Editing a minibinder against acyl-homoserine-lactone synthase

The chemical problem at this site on acyl-homoserine-lactone synthase, from Enterobacteriaceae, was one of mixed surfaces: strands offering backbone hydrogen bonds lay among greasy side chains and charged groups. A small binder had to cover the nonpolar patches without leaving polar atoms stranded.

Target sequence: MCSAIEFFISNHNDLHPGLARELYALRKKTFHERLEWKVECEDNQERDQFDNANTTYLMGMSEGQLFCGARFIDAKHPTMTDEIFYQYFNNISLPKNIPCCEITRLFLDKARRRRGKFTHSPRQ

Starting binder: QPPYPSLAPAAPLKEILSSGGPVKIKLRKSEDGKTATLELKSSKSVVRFVFPADAIDADADFEVRVVQ

Backbone model:
């Protein structure tokens, strides 16, 4: 049977609680457990101060199961680049007059997509 | 100057994510495993992000409509 792949956009405050728990659990699996990043985790969820009302998520679902995600913040709000990683970018000339958006926490978990389930998804 | 690793112009990104039309999503790992690239493309706009980690465990391509 063919797998259905869907991508969703949601603001942090509109995110369904069940989906939010799945997203933050996969972030913990990816960034804390697999990549061993120094991130804050609580209740099997990875979240930080940048998961707030200004945050938008892109989420990929396969047969109702989350397998891919990313976090966007319009750079007019506080971002990780400005607050945490400034010292790593102090030699970079940022364009001040171009409104930008930051992406963080991008992940893709191939095992949750299941091999062979995504063979064809016609957009007709 | 190349795009910043985690930043893109906001207007093209907003157009892509709200277009209602097909969006091409391309995920690629570098051969050395140190970076990955996300490309998002609509009929009108393209944005690319480079990030420092192999947080994706496979290359992938999708053509989908993004749901609000």
């Amino acid at each position: 049977m063919c797998s259905a792949i869907e991508f969703f956009i949601s603001n942090h405050n509109d995110l369904h609680p069940g989906l939010a728990r799945e997203l933050y659990a996969l972030r913990k699996k990816t960034f804390h457990e697999r990549l061993e990043w120094k991130v804050e985790c609580e209740d099997n969820q990875e979240r930080d101060q940048f998961d707030n009302a200004n945050t938008t998520y892109l989420m990929g679902m396969s047969e109702g199961q989350l397998f891919c995600g990313a976090r966007f913040i319009d750079a007019k709000h506080p971002t990780m680049t400005d607050e945490i990683f400034y010292q790593y970018f102090n030699n970079i000339s940022l364009p001040k007059n171009i409104p930008c958006c930051e992406i963080t926490r991008l992940f893709l978990d191939k095992a949750r997509r299941r091999r062979g389930k995504f063979t064809h998804s016609p957009r007709q | 100057q190349p795009p910043y690793p985690s930043l893109a112009p906001a207007a093209p990104l907003k157009e892509i994510l709200s277009s209602g039309g097909p969006v091409k999503i391309k995920l690629r790992k570098s051969e050395d495993g140190k970076t990955a690239t996300l490309e998002l493309k609509s009929s009108k706009s393209v944005v690319r992000f480079v990030f420092p980690a192999d947080a994706i465990d496979a290359d992938a391509d999708f053509e989908v409509r993004v749901v609000q």

All structures and binding outcomes here were computational estimates, and none was measured. Each step was compared with the working design, the best so far. Edited residues belong to the binder, and the residues they touch belong to the target.

1. L7E, A8I and P22L came first. Leu7 lay against target Glu102, Ala8 formed a backbone hydrogen bond with Cys101, and Pro22 had no regular partner. With these edits, predicted binding fell sharply. No reliable bound arrangement emerged, though placing a carboxylate near Glu102 may have been unfavorable. The starting binder remained the working design.

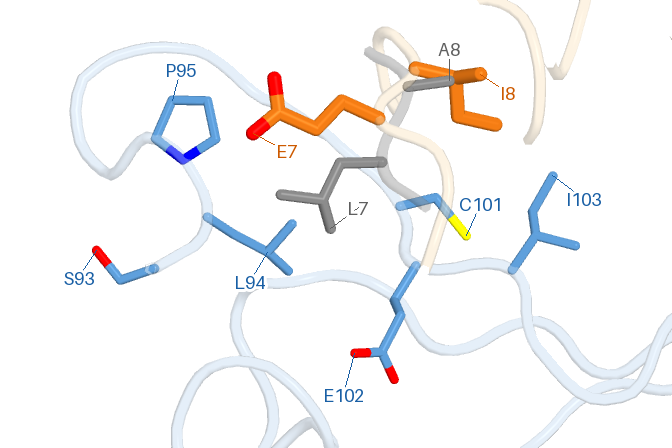
L7E and A8I near target Cys101, Glu102 and Ile103, with old side chains gray, new ones orange and target residues blue. Only one of the repeated predictions is pictured each time, with dashes for its possible hydrogen bonds; a bond that most other predictions lack is treated as absent in the text.

2. L13Y changed a helix residue resting on target Phe72 and Cys101, while A60E changed one grazing Leu108 and Arg113. Modelled binding worsened, and both were dropped. Tyr13 kept its partners, and Glu60 gained a salt bridge with Arg113. However, binder Ala55 lost Phe31 and Arg34, which may have outweighed the new ion pair.

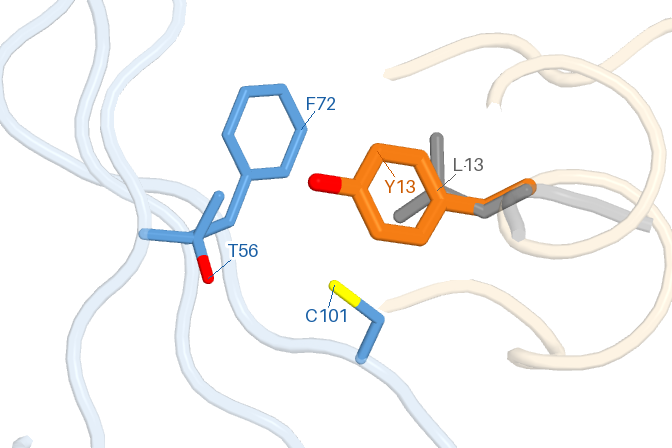
L13Y beside target Thr56, Phe72 and Cys101.

3. A58L, A60E and F62L were combined. Ala58 touched target Lys110, Ala60 skimmed Leu108 and Arg113, and Phe62 spanned Ile5, Phe7, Phe67, Leu108 and Arg113. The predicted consequence was weaker binding, so none was kept. Leu58 moved to Leu108, Glu60 found no lasting partner, and Leu62 retained only Phe7 and Phe67. Leucine probably covered this broad patch less well than a ring.

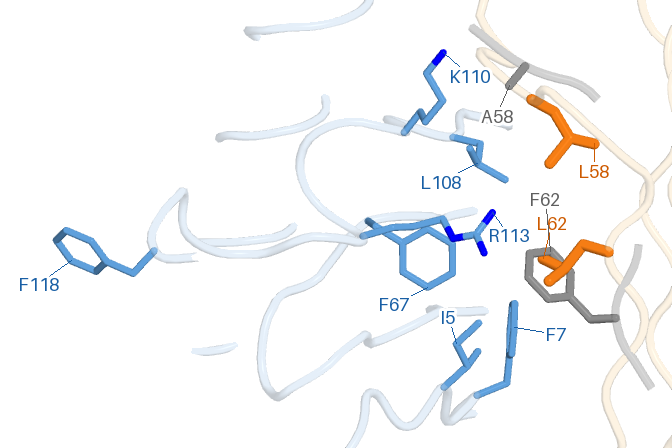
F62L and A58L among target Phe7, Phe67, Leu108 and Lys110.

4. I56V shortened a loop residue lying across target Leu106, Phe107 and Leu108. V67N changed one that touched Phe8 and formed backbone hydrogen bonds with Phe7 and Ile9. Predicted binding stayed about level, and the working design stood. Val56 reached only Leu106, while Asn67 kept the backbone pairing and added a hydrogen bond to Phe7. Such pairing uses main-chain atoms, so it can survive a side-chain swap.

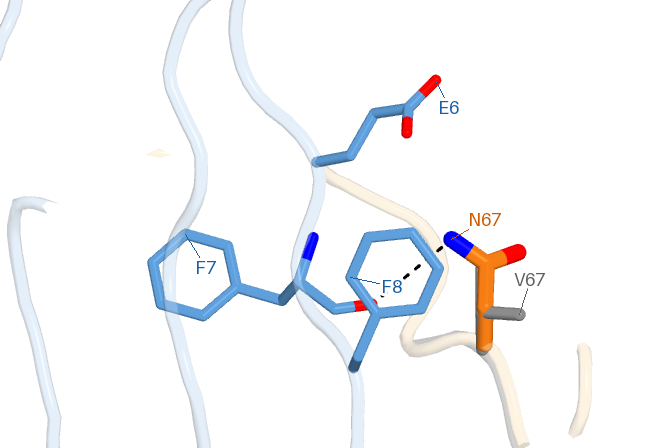
V67N alongside target Glu6, Phe7 and Phe8.

5. A55R came with D61N and Q68N. Ala55 touched target Phe31 and hydrogen-bonded through its backbone to Arg34 and Leu108; Asp61 was unengaged, and Gln68 brushed Ile9. Computed binding worsened, and the set was discarded. Asn68 settled against Ile9, but Arg55 traded Phe31 and Arg34 for Trp37. A positive charge may have been unwelcome near Arg34.

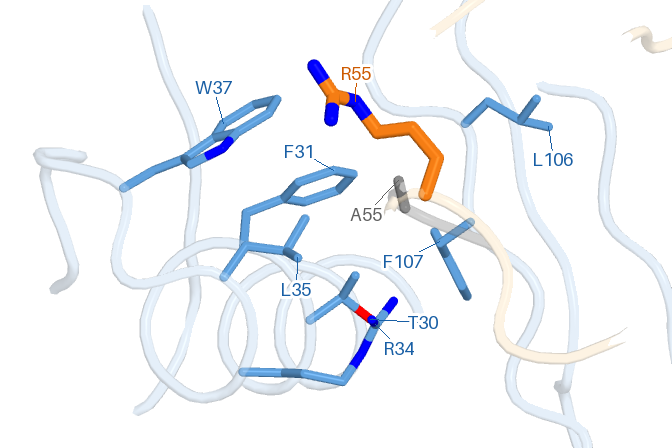
A55R near target Phe31, Arg34 and Trp37.

6. P5Y replaced a loop residue with no consistent contact, and V66I enlarged one lying on target Phe7, Phe8 and Ile9. The consequence was stronger predicted binding, and both entered the working design. Tyr5 met Thr81 and Glu102, while Ile66 extended to Leu58. Either could have helped by burying more surface.

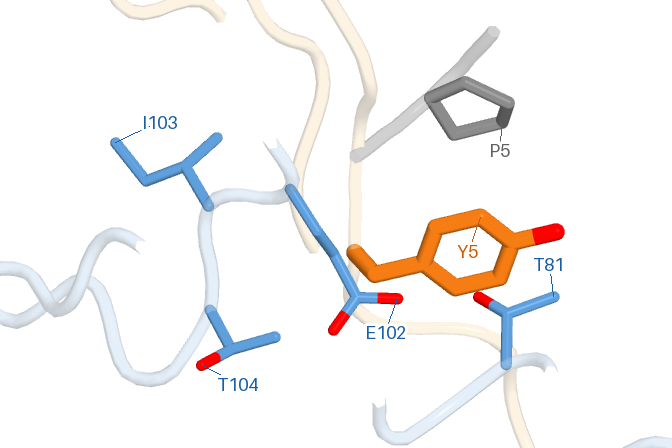
P5Y near target Thr81 and Glu102, with the old binder overlaid on the new pose.

7. S6K, A55D and I66R followed. Ser6 paired with the backbone of target Ile103, Ala55 met Phe31 and Leu108, and Ile66 covered Phe7, Phe8, Ile9 and Leu58. Predicted binding dropped steeply, and all were rejected. Asp55 formed a salt bridge with Arg34, but backbone bonds to Ile103 and Leu108 vanished, and Arg66 only grazed Ile9. One ion pair apparently could not repay those losses.

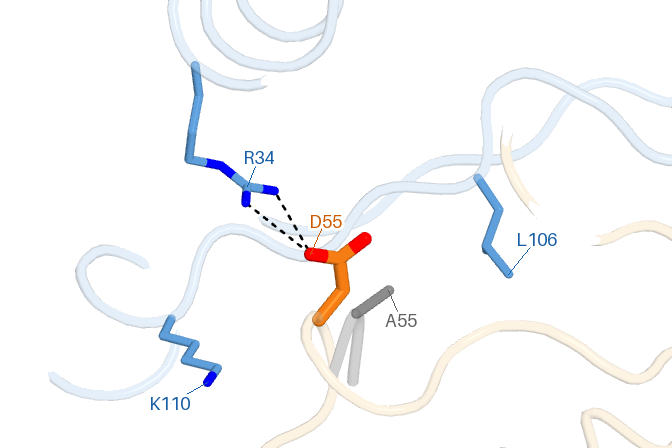
A55D near target Arg34, Leu106 and Lys110, with the old binder overlaid on the new pose.

8. I25S and F49Y altered strand residues, Ile25 touching target Phe7 and Phe49 touching Phe72 and Ile103. Modelled binding held roughly steady, and neither was adopted. The binder shifted, Ser25 let go of Phe7, and Tyr49 kept the old ring's partners. The contact at position 25 therefore seemed dispensable.

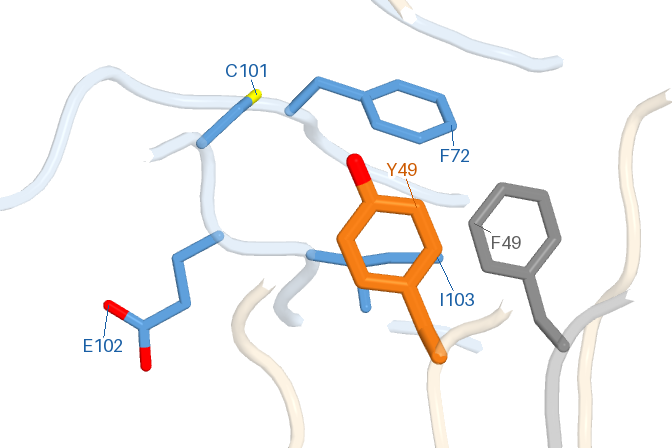
F49Y beside target Phe72 and Ile103.

9. Y4A, L17Q and L40Y were made together. Tyr4 rested on target Trp37 and Met80, Leu17 touched Ile9, and Leu40 had no stable contact. The predicted consequence was much weaker binding, so they were abandoned. No dependable complex was obtained. Lost nonpolar contact or crowding by Tyr40 might have been responsible.

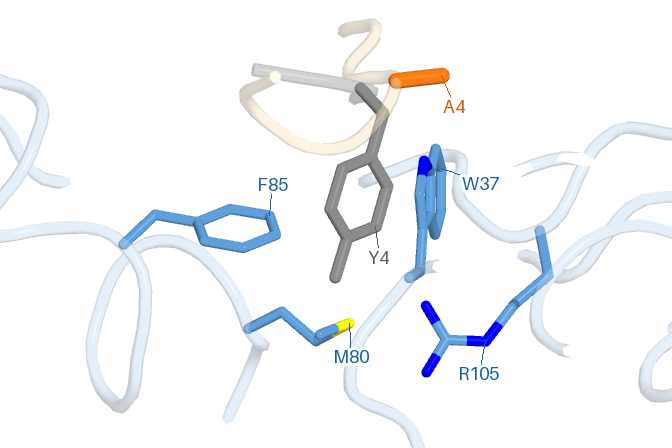
Y4A near target Trp37, Met80 and Phe85.

10. L7K, I56A and Q68K were next. Leu7 touched target Leu94 and Glu102, Ile56 covered Leu106 through Leu108, and Gln68 skimmed Ile9. Predicted binding went down, and the working design stayed. Lys7 gained a salt bridge with Asp82 but left Leu94, Ala56 made only glancing contacts, and Lys68 remained peripheral. Alanine was probably too small for a spot where valine had been tolerated.

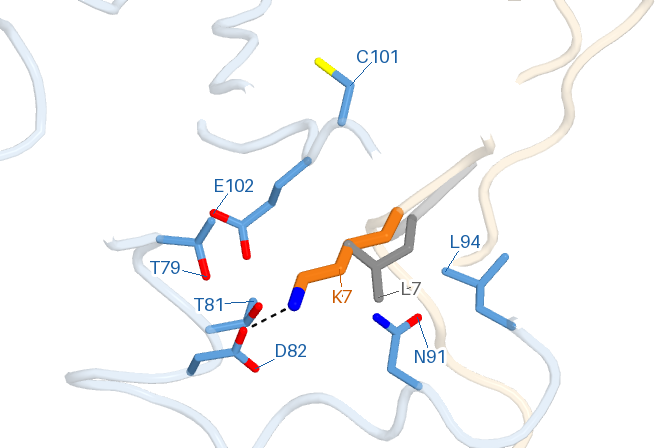
L7K among target Asp82, Leu94 and Glu102.

11. A10M was joined by I66V and Q68R. Ala10 sat against target Pro99 and Cys100, Ile66 covered Phe7 through Ile9 and Leu58, and Gln68 brushed Ile9. Computed binding worsened greatly, and none was retained. Met10 added Asp74 and Cys101, Val66 lost Phe8 and Leu58, and Arg68 gained nothing. Crowding at position 10 or poorer coverage at 66 may have contributed.

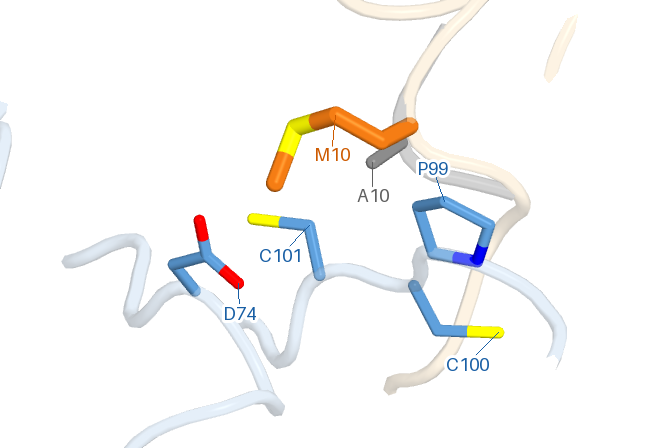
A10M beside target Asp74, Pro99, Cys100 and Cys101.

12. I25V, R65K and Q68I changed a residue resting on target Phe7 and residues just reaching Phe7 and Ile9, respectively. The consequence was far weaker predicted binding, and the set was dropped. The binder found no trustworthy placement. The old contacts did not explain this, especially as serine had been tolerated at position 25.

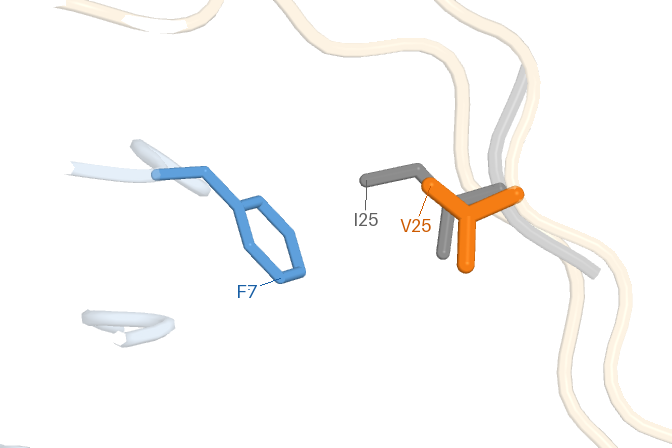
I25V beside target Phe7.

13. F49A, R65V and I66F were combined. Phe49 touched target Phe72 and Ile103, Arg65 grazed Phe7, and Ile66 covered Phe7 through Ile9 and Leu58. Predicted binding rose, and all three joined the working design. Ala49 gave up most of its contact, Val65 stayed marginal, and Phe66 lay against Phe7, Ile9 and Leu58. The ring may have suited that nonpolar patch, and valine favors extended backbone, but neither was tested alone.

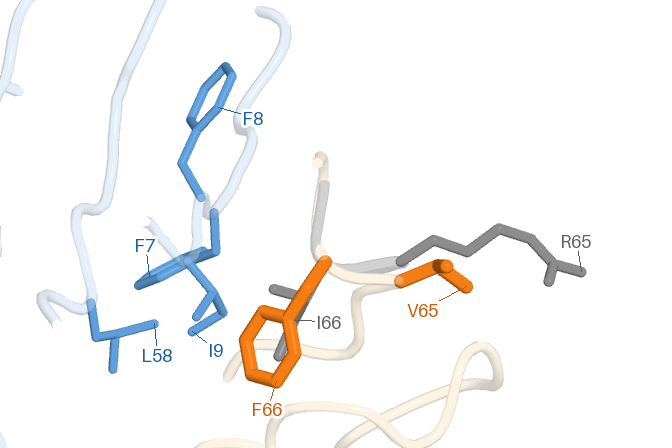
I66F and R65V near target Phe7, Ile9 and Leu58.

14. Y5V came with A8F and D54S. Tyr5 touched target Glu102 and Thr104, Ala8 paired with Cys101, and Asp54 met Leu35 while its backbone bonded to Arg34. Modelled binding worsened sharply, and all were discarded. Val5 added Met80 and binder Phe8 added Ile103, but Ser54 lost Arg34 and most contact with Leu35. A looser hold on that helix was one plausible cause.

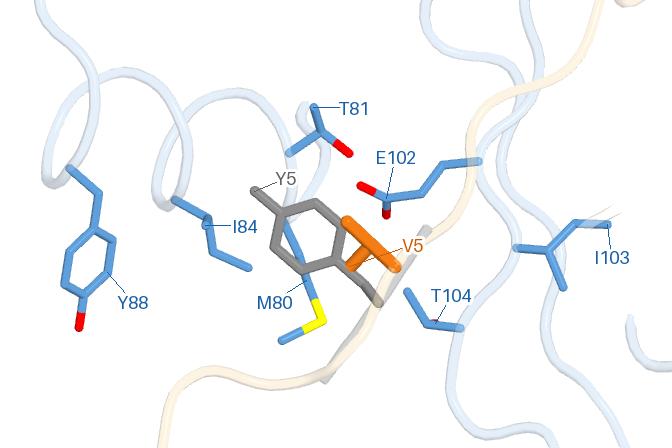
Y5V near target Met80, Glu102 and Thr104.

15. A8Y enlarged the residue paired with target Cys101, and F62A removed the ring covering Ile5, Phe7, Phe67 and Leu108. The predicted consequence was weakened binding, so neither was kept. Tyr8 held its backbone bond and reached Ile103, while Ala62 retained only Phe7. As in step 3, uncovering this patch was probably costly, although bulk at position 8 was also suspect.

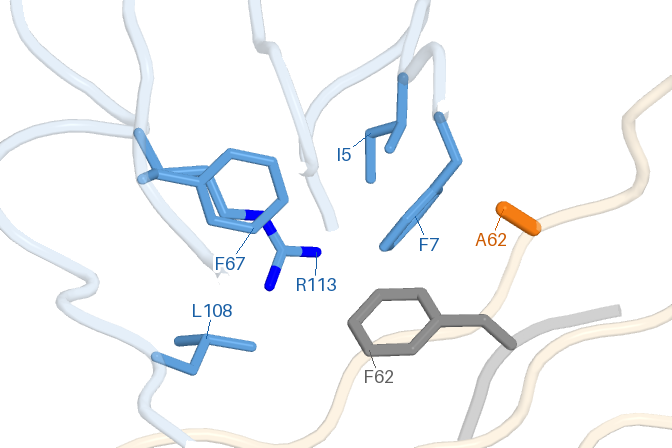
F62A among target Ile5, Phe7, Phe67 and Leu108.

16. A49F, F51L and A55Q followed. Ala49 skimmed target Ile103, Phe51 touched Ile103 and Leu106, and Ala55 met Phe31, Phe107 and the Leu108 backbone. Predicted binding went up, and this became the working design. The binder repositioned, Phe49 regained Phe72, and Leu51 kept its partners. Gln55 lay against Phe31 and Trp37 and hydrogen-bonded with Arg34, Leu106 and Leu108. A neutral amide may have fitted better than either charge tried there, though the credit could not be divided.

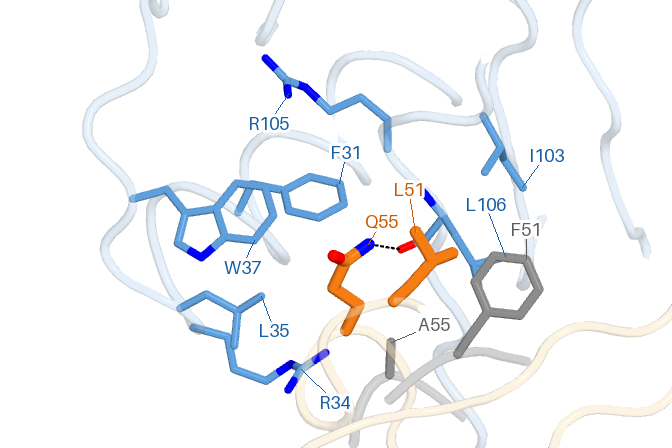
A55Q and F51L near target Phe31, Arg34, Trp37 and Leu106.

17. L7M changed a residue touching target Met80 and Glu102, and V67Y changed the one touching Phe8 and paired with Phe7 and Ile9. Computed binding worsened markedly, and both were rejected. Met7 kept only Glu102, and Tyr67 lost its hold altogether. Unlike asparagine, the large ring may have disrupted the backbone pairing.

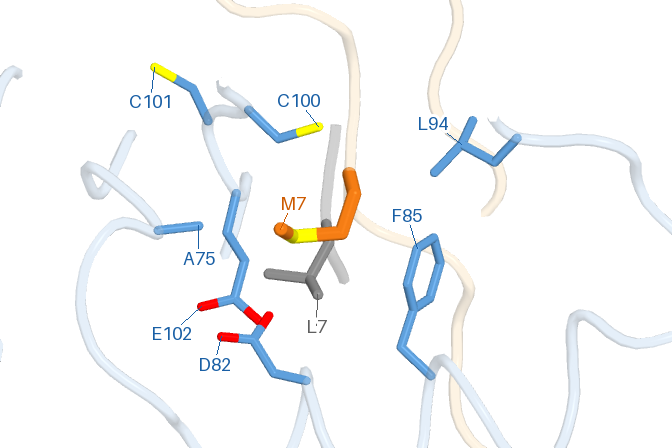
L7M near target Phe85, Leu94 and Glu102.

18. Y5A trimmed a residue now lacking steady contact, and D54E lengthened one engaging target Arg34 and Leu35. The consequence was essentially unchanged predicted binding, and the working design stood. Ala5 touched Phe85 and Glu102, while Glu54 kept its partners and added a hydrogen bond to Trp37. The tyrosine seemed unnecessary by this stage.

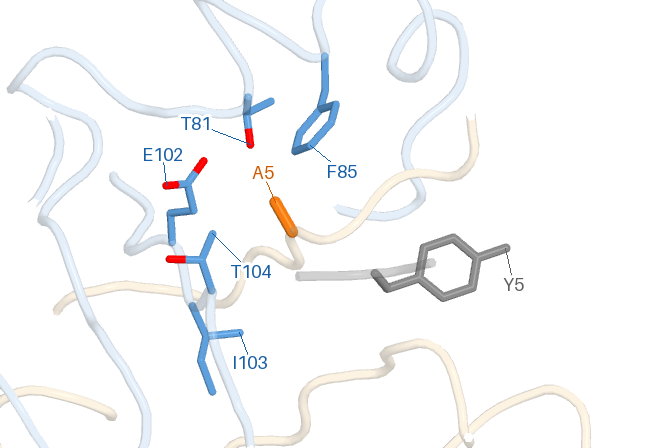
Y5A near target Phe85 and Glu102, with the old binder overlaid on the new pose.

The best design came from step 16 and differed from the start by P5Y, F51L, A55Q, R65V and V66F. Its interface was modelled with confidence, and it was predicted to bind far better than the starting binder.

Final binder: QPPYYSLAPAAPLKEILSSGGPVKIKLRKSEDGKTATLELKSSKSVVRFVLPADQIDADADFEVVFVQ

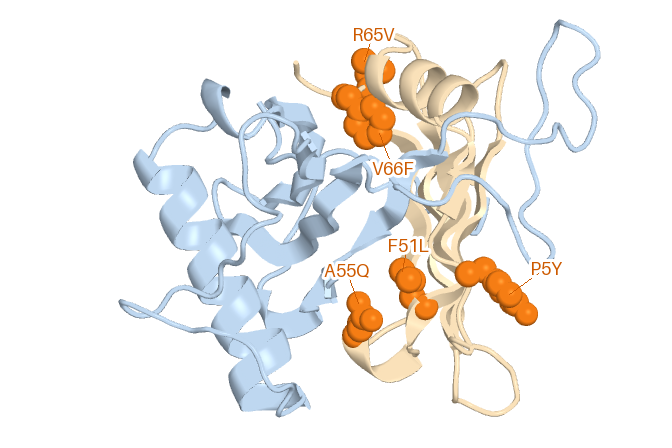
The final complex, with the target pale blue, the binder pale orange and side chains that differ from the start as orange spheres.

The predictions favored preserving backbone hydrogen bonds from binder positions 6, 8 and 10 to target Ile103, Cys101 and Pro99, from 55 and 57 to Leu108, and from 67 to Phe7 and Ile9. Around that framework they favored phenylalanine at 62, a large nonpolar residue at 66, leucine at 7, a branched nonpolar residue at 56 and neutral glutamine at 55. Binder positions 5 and 49 were more permissive.

Because edits always came in groups, the cautions remain inferences. The predictions disfavored bulk at binder positions 8, 10 and 67, shrinking 62, and charges at 7, 55 or 66. New salt bridges did not rescue designs that gave up backbone bonds or nonpolar contact.